Variants of an antibody Fv designed against spore protein alpha/beta

The starting design was an antibody Fv that sat against a largely helical surface of spore protein alpha/beta from Bacillota. All structures and binding outcomes described here were predicted from modeled complexes, not measured.

Target sequence: MSRRNRLINPKAEQAMDHLKYEVAKDLGLDDDIRDRGFGEMTTREVGKIGGNMVKKMITIAEEQMANR

Starting design: VH: QVQLVQSGAEVKKPGASVKVSCKGSGYTFTDYLIHWVRQAPGQRLEWIGEIVPVNGQAYYNQKFKGRVTLTVDISASTAYMELSSLRSEDTAVYYCAREDLFNIGSSALDVWGQGTLVTVSS VL: DVVMTQSPLSLPVTPGEPASISCRSSQSLVTSKGYNLLNWYLQKPGQSPQLLIYGASNRASGVPDRFSGSGSGTDFTLKISRVEAEDVGVYYCMQDRSDPATFGQGTKVEIK

In silico complex, binder last:
């Protein structure tokens, strides 16, 4: 299946926002985000969200490759 | 055995740069953040910044922003700190330390490198 | 920056007796999930720091049970129930709740 990676896709953007929030929730930052917003997060919190997003995307890709 | 091993002591003149290495072994390097902390003689520990090896993103204490650059080489399991425009007050022992990427409630620096003495003198 | 204040700064102790070190922060260190992002480190003479306590009260792996941490919010305490010769060094509290991460001044514990 070919994917188009040329431009910002509104559905892809929404999916990435969901992943970001789900990672933040898994880290226990959901209450802080609700109360303070993403802009008030520390460098450590932002770094962990970003790093965990990458780890999760790698896991998804590896599962896709192993399934086919 | 988990460890962080740093490069050896450096002697520099004011205005020079220094690059300190920190090699991780015994664990999955991309599962941890790497922090840099320094201690000038007789002074408290001071946080310099952190880097996230899995995505290469670095974050800095504003006190050092513009003079410090944090990088990683994942294939070598090694983090680097480069400090430029050195002054005599930059004389300190520089440490790297790791923090678990996956646990926000455990903000612990659980393994530290042995330290690298950087001496800045004319 | 969040200011971390330790007391006392020097603590001479008789072996076998208890020791207590206070750490106070200028801002609350508790997260909305109830975690206190306050850690304790020991720097023995000539060594790098080593983790003792994380999350205010949890002992790190391999740390003897004579070490305990307590407190929440802005007031924290490290206790050593019976000081031993190997416990000498400088104790630091650290916060990572707010940027930049900051350390206390250190408390030098020594045998008298």
């Amino acid at each position: 299946m070919s994917r188009r990676n040329r431009l910002i896709n509104p559905k892809a953007e929404q999916a990435m926002d969901h992943l970001k929030y789900e990672v933040a929730k898994d880290l226990g930052l959901d209450d802080d985000i609700r109360d303070r917003g993403f802009g008030e997060m520390t460098t450590r919190e932002v770094g962990k969200i970003g790093g965990n997003m990458v780890k999760k995307m790698i896991t998804i890709a590896e599962e896709q490759m192993a399934n086919r | 055995q988990v460890q962080l091993v740093q490069s050896g002591a450096e002697v520099k003149k004011p205005g020079a740069s220094v690059k300190v290495s920190c090699k991780g072994s015994g664990y999955t390097f991309t599962d941890y953040l790497i922090h840099w902390v320094r201690q000038a003689p007789g002074q408290r520990l001071e946080w310099i910044g952190e880097i996230v090896p899995v995505n290469g993103q670095a974050y800095y204490n504003q006190k050092f922003k513009g003079r410090v650059t944090l990088t990683v080489d994942i294939s070598a399991s090694t983090a680097y700190m480069e400090l430029s425009s050195l002054r005599s007050e930059d004389t300190a022992v520089y440490y790297c330390a790791r923090e678990d990427l996956f646990n926000i409630g455990s903000s612990a620096l659980d393994v530290w490198g042995q330290g690298t003495l950087v001496t800045v003198s004319s | 920056d969040v200011v971390m204040t330790q007391s006392p700064l020097s603590l001479p102790v008789t072996p076998g007796e208890p020791a207590s070190i206070s750490c106070r922060s200028s801002q609350s260190l508790v997260t909305s999930k109830g975690y206190n992002l306050l850690n304790w480190y020991l720097q023995k003479p000539g060594q790098s720091p080593q983790l003792l306590i994380y999350g205010a009260s949890n002992r790190a792996s391999g740390v003897p049970d004579r070490f305990s941490g307590s407190g929440s919010g802005t007031d924290f305490t490290l206790k050593i129930s019976r000081v031993e010769a190997e416990d000498v060094g400088v104790y630091y509290c650290m916060q990572d709740r707010s940027d930049p991460a900051t350390f206390g001044q250190g408390t030098k514990v020594e045998i008298k």

Residues are numbered sequentially along each chain rather than by an antibody scheme, and binder residues are labeled heavy or light. CDR-H3 gathered around target Arg44 and Lys48, both of which formed salt bridges with heavy Glu99. CDR-H2 lay along the same helix, heavy Thr30 and Asp31 met target Lys55, and CDR-L1 faced the acidic stretch from target Asp30 to Asp32. Each candidate was compared with the parent sequence, the best design up to that point.

Engineered into the starting design, heavy p.Leu101His greatly loosened predicted binding. This CDR-H3 leucine had rested against target Lys48, Gly51 and Lys55, with its backbone hydrogen-bonded to target Asn52. The candidate could not be placed reliably, but a polar ring probably suited the shallow surface over the glycine poorly.

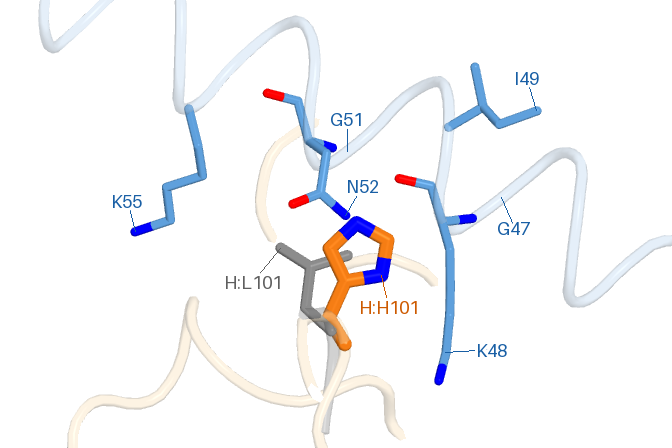
Heavy p.Leu101His laid onto the parent pose, with the old side chain gray, the new one orange and target residues, including Lys48, Gly51 and Lys55, blue. Each close-up shows one of several predicted models, with close polar atoms joined by dashes; the discussion ignores those that don't recur across predictions.

With heavy p.Tyr59Ser, the complex was predicted to form less readily. The CDR-H2 tyrosine had covered target Thr43, Val46 and Gly47. No dependable pose emerged, though serine was presumably too small to cover that patch.

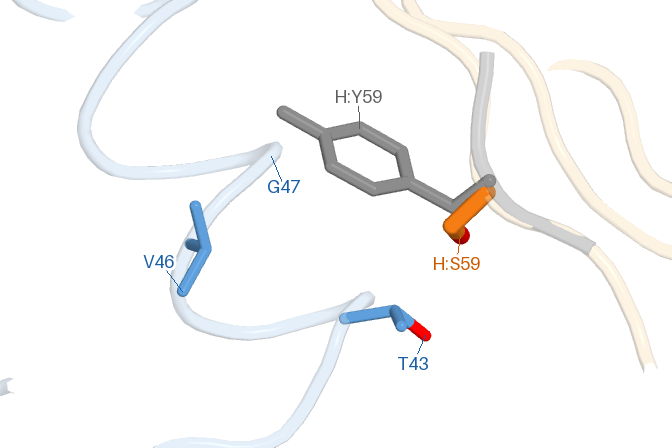
Heavy p.Tyr59Ser laid onto the parent pose beside target Thr43, Val46 and Gly47.

Edited by heavy p.Ile104Asp, the binder was expected to bind far less strongly. The CDR-H3 isoleucine had nestled among target Leu27, Leu29, Glu45 and Lys48. The new pose was uncertain, but burying a carboxylate beside leucines and a glutamate would likely be costly.

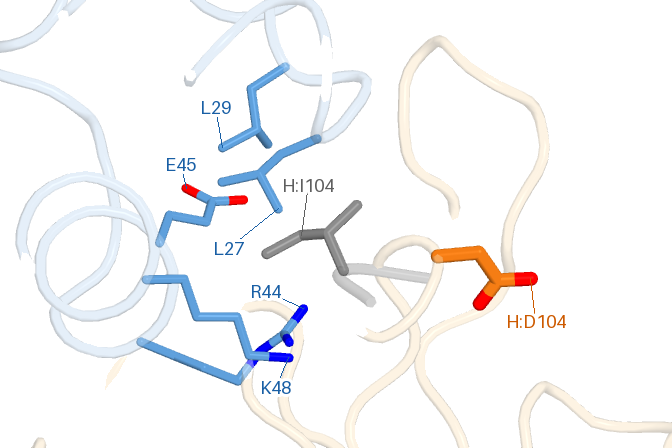
Heavy p.Ile104Asp laid onto the parent pose among target Leu27, Leu29, Glu45 and Lys48.

The combination heavy p.Glu50Trp/heavy p.Asp100Gln/light p.Lys33Tyr rendered the binder less potent in the predictions. In the parent sequence, heavy Glu50 had touched target Thr43 and Arg44, the heavy Asp100 backbone had bonded to target Lys48, and light Lys33 had paired with target Asp30 and Asp31. Added bulk or lost charge pairing may have contributed, but the candidate had no clear pose and no mutation could be singled out.

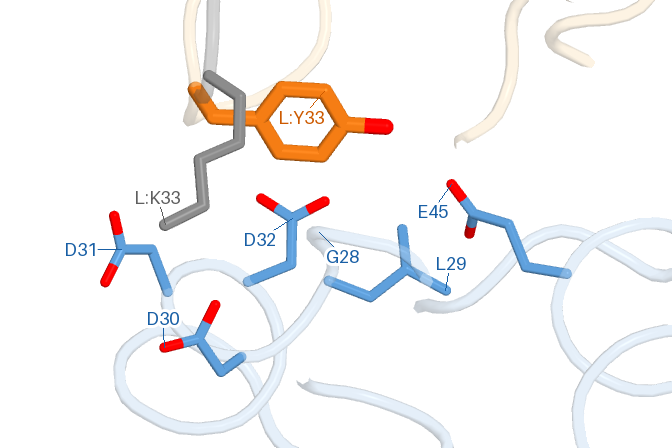
Light p.Lys33Tyr near target Gly28, Asp30, Asp31 and Asp32.

Introduced into CDR-H2, heavy p.Val54Tyr sharply weakened computed binding. Valine had fitted against target Gly51, Val54 and Lys55. The model settled on no convincing arrangement, and tyrosine may have been too large to sit so near the helix.

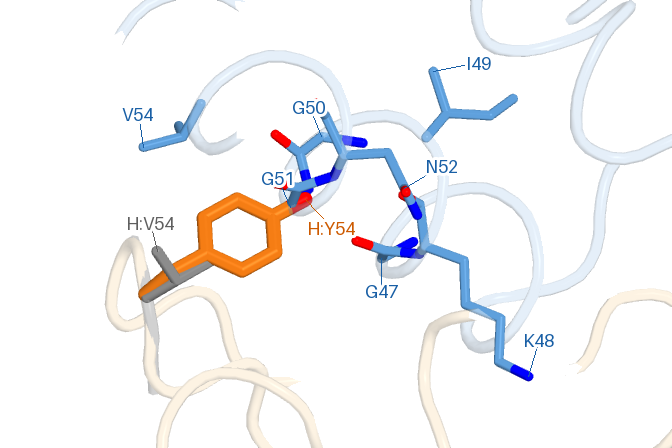
Heavy p.Val54Tyr laid onto the parent pose against target Gly50, Gly51 and Val54.

After heavy p.Tyr59Ser/p.Leu101Phe/p.Ile104Leu, the modeled complex formed far less readily, and its geometry was unresolved. The original side chains had all packed along the target helix, with the isoleucine also reaching target Leu27 and Leu29. Serine alone had cost less, suggesting that one or both CDR-H3 mutations added a penalty despite remaining hydrophobic.

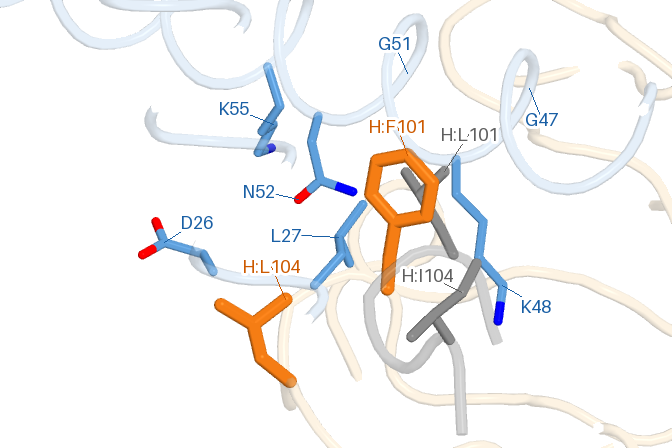
Heavy p.Leu101Phe/p.Ile104Leu with target Leu27, Lys48, Gly51 and Lys55.

Carrying heavy p.Phe102Ile, the binder was predicted to hold the target much less strongly. The CDR-H3 phenylalanine had lain against target Asn52 and Lys55. New contacts could not be assigned, but a shorter, branched side chain probably could not replace the flat ring.

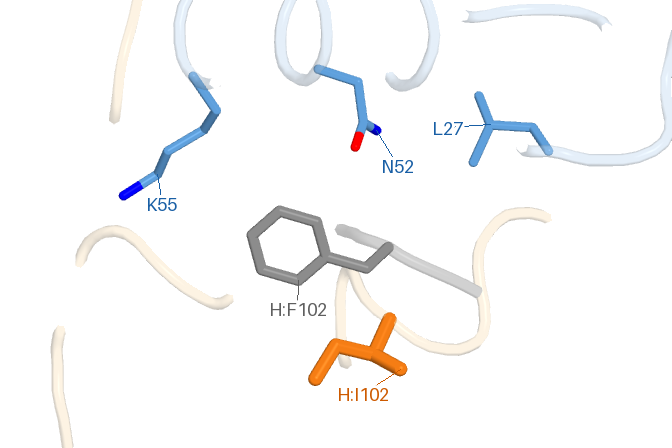
Heavy p.Phe102Ile laid onto the parent pose near target Leu27, Asn52 and Lys55.

Heavy p.Gly105Glu raised the predicted binding potency and was carried forward. Neither residue at this CDR-H3 position touched the target consistently. Elsewhere, the heavy Ser106 backbone gained a hydrogen bond to target Lys48, while light Arg97 lost its salt bridge to target Asp32. These contacts did not clearly explain the gain, although replacing glycine may have steadied the loop.

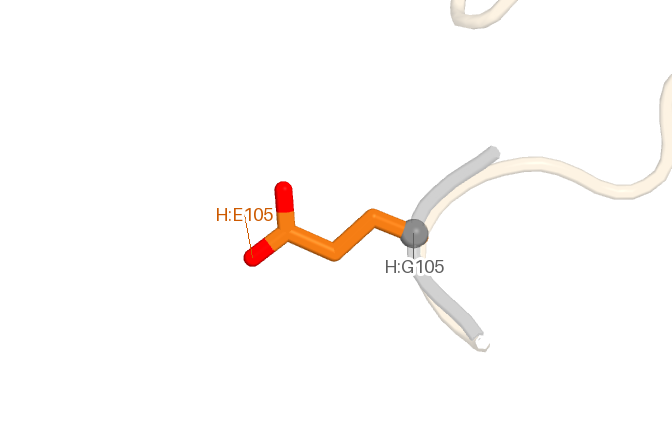
Heavy p.Gly105Glu, with no target residue close enough to be drawn.

Engineered into this new parent sequence, light p.Leu37Phe roughly preserved predicted binding and was not kept. The CDR-L1 leucine had only grazed target Arg44, whereas phenylalanine packed against it. However, heavy Ser107 lost its own packing on that arginine, and hydrogen bonds were both made and broken nearby, so the changes may have canceled out.

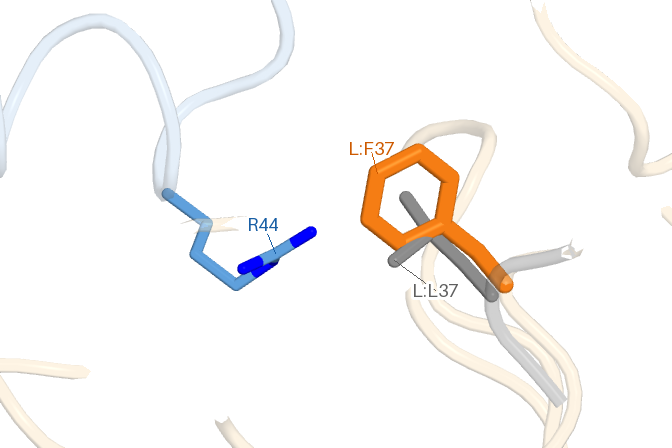
Light p.Leu37Phe beside target Arg44.

With heavy p.Asp100Gly, the complex was expected to form much less readily, and no trustworthy pose was obtained. The aspartate had bonded to target Lys48 through its backbone alone, so lost side-chain contacts did not explain the result. Glycine may have left CDR-H3 too flexible to present that backbone.

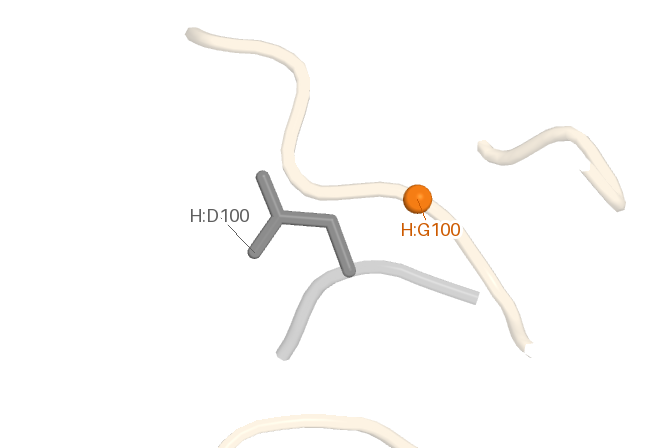
Heavy p.Asp100Gly laid onto the parent pose, with no target residue near enough to be drawn.

Edited by heavy p.Asp100Glu/heavy p.Ile104Trp/light p.Arg97His, the binder was computed to bind far less strongly, with no well-defined placement. Light Arg97 had stood near the like-charged target Arg36, but any relief from replacing it was outweighed. Tryptophan may have overfilled the site by target Leu27 and Leu29, or glutamate may have disturbed the backbone bond to target Lys48; the effects were not separable.

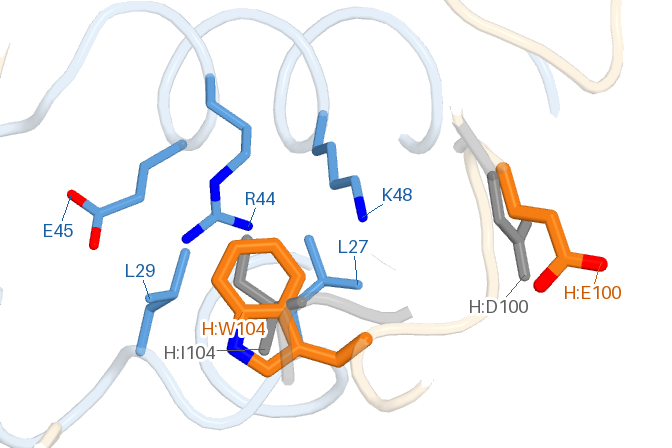
Heavy p.Asp100Glu/p.Ile104Trp with target Leu27, Leu29, Arg44 and Lys48.

Light p.Lys33Glu left the modeled binder far less potent. In the parent sequence, this lysine had leaned on target Gly28 and formed a salt bridge with target Asp31. Although the resulting pose was unreliable, repulsion from the acidic stretch was a plausible cause.

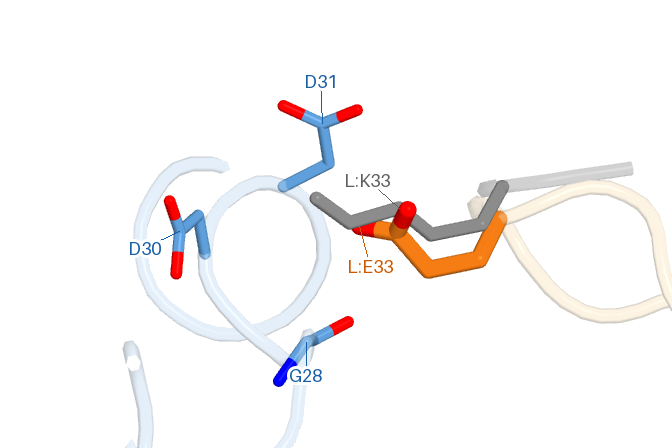
Light p.Lys33Glu near target Gly28, Asp30 and Asp31.

Introduced together, heavy p.Ser106Phe/light p.Ser32Arg/light p.Asp96Thr tightened predicted binding and entered the parent sequence. Light Ser32 had hydrogen-bonded to target Asp32, whereas arginine lay against target Asp31 and Asp32 and formed a salt bridge with Asp35. Light Thr96 still packed against target Arg44 but lacked the aspartate's salt bridge. Heavy Phe106 gave up the backbone bond to target Lys48 and made no lasting contact. This candidate alone could not show which mutation helped.

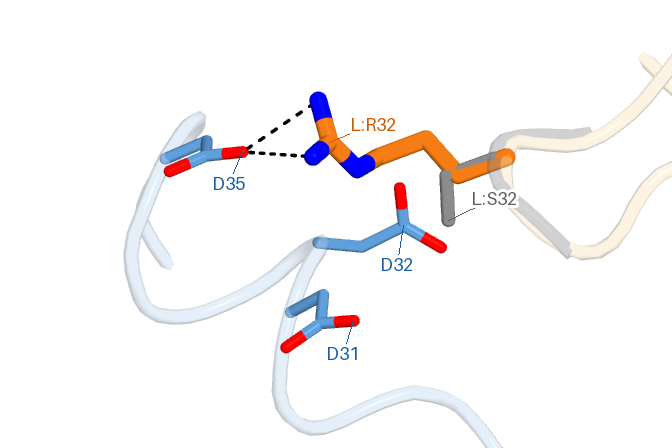
Light p.Ser32Arg with target Asp31, Asp32 and Asp35.

After light p.Arg32Ser, the complex was predicted to form more readily still, and this reversion was retained. Serine kept the packing against target Asp31 and Asp32 and replaced the salt bridge with hydrogen bonds to target Asp32 and Asp35. Light Lys33 also gained packing on target Asp31, as did light Arg97 on target Arg36, perhaps because the smaller residue allowed a closer approach. The preceding gain therefore appeared to come from heavy Phe106, light Thr96 or both, although their contacts did not show why.

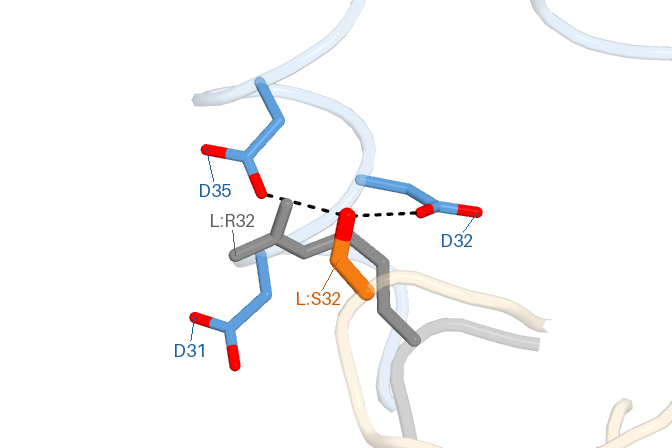
Light p.Arg32Ser with target Asp31, Asp32 and Asp35.

Carrying heavy p.Leu33Glu/heavy p.Asp100Glu/light p.Arg97Gly, the binder was expected to bind much less strongly. Heavy Glu33 in CDR-H1 exchanged packing on target Lys48 for a salt bridge, and heavy Glu100 kept the backbone bond to that lysine. Light Gly97 lost the arginine's contacts with target Asp32 and Arg36 and merely brushed target Thr42. Heavy Glu50 also ceased packing against target Thr43 and Arg44. The new charge pair apparently did not offset the combined losses.

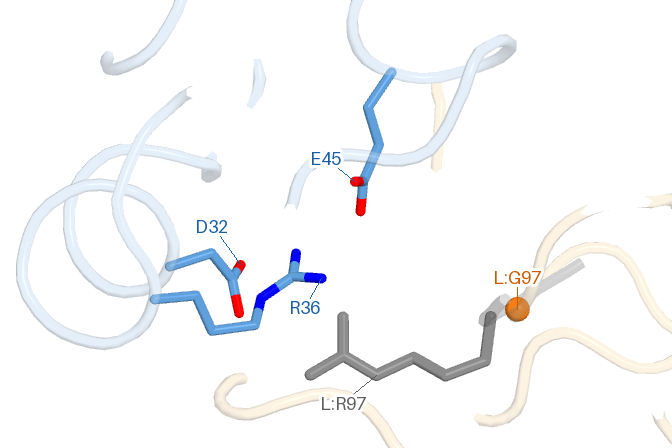
Light p.Arg97Gly with target Asp32, Arg36 and Glu45.

The combination heavy p.Ile104Thr/heavy p.Ser107Asp/light p.Tyr35His greatly reduced predicted binding potency. Of the isoleucine's contacts, threonine retained only target Leu27. Heavy Asp107 formed salt bridges with target Arg44 and Lys48 where serine had made hydrogen bonds, but heavy Glu99 lost its hold on Arg44 and heavy Asp100 its bond to Lys48. Light residue 35 made no steady contact in either form. Lost hydrophobic packing and competition between acidic side chains were possible causes, though neither was isolated.

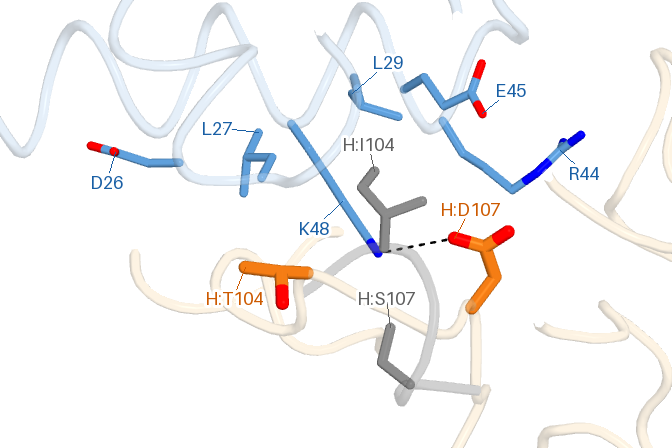
Heavy p.Ile104Thr/p.Ser107Asp with target Leu27, Leu29, Arg44 and Lys48.

The best design overall differed from the start by heavy p.Gly105Glu/heavy p.Ser106Phe/light p.Asp96Thr. Its predicted binding was far better than that of the starting design, and its interface was modeled with confidence.

Final design: VH: QVQLVQSGAEVKKPGASVKVSCKGSGYTFTDYLIHWVRQAPGQRLEWIGEIVPVNGQAYYNQKFKGRVTLTVDISASTAYMELSSLRSEDTAVYYCAREDLFNIEFSALDVWGQGTLVTVSS VL: DVVMTQSPLSLPVTPGEPASISCRSSQSLVTSKGYNLLNWYLQKPGQSPQLLIYGASNRASGVPDRFSGSGSGTDFTLKISRVEAEDVGVYYCMQTRSDPATFGQGTKVEIK

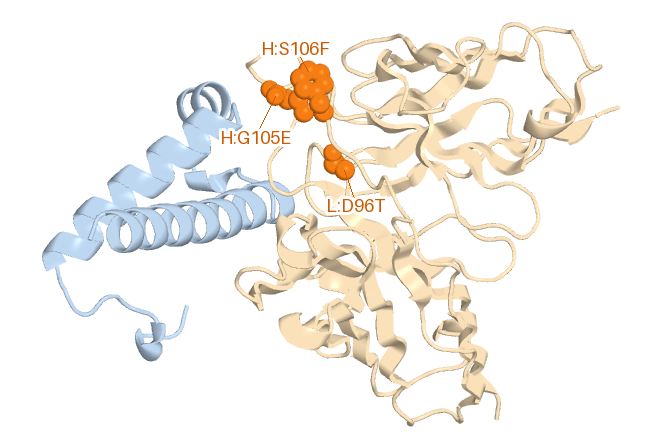
The whole final complex, with the target pale blue, the binder pale orange and side chains that differ from the start as orange spheres.

Against this target, the predictions favored closely fitted nonpolar side chains: compact heavy Val54 and Leu101 over target Gly51, aromatic heavy Tyr59 and Phe102 along the same helix, and heavy Ile104 against target Leu27 and Leu29. Target Arg44 and Lys48 were held by acidic heavy Glu99, the small polar heavy Ser107 and the CDR-H3 backbone, with heavy Asp100 and Glu105 each preferred to glycine. The target's acidic stretch was best matched by a positive light Lys33 and a small, hydrogen-bonding light Ser32. Heavy Phe106 and light Thr96 were favored as a pair. The predictions disfavored making the packing residues polar, markedly changing their size or shape, placing negative charge opposite the target aspartates, and combinations that added salt bridges while sacrificing existing packing.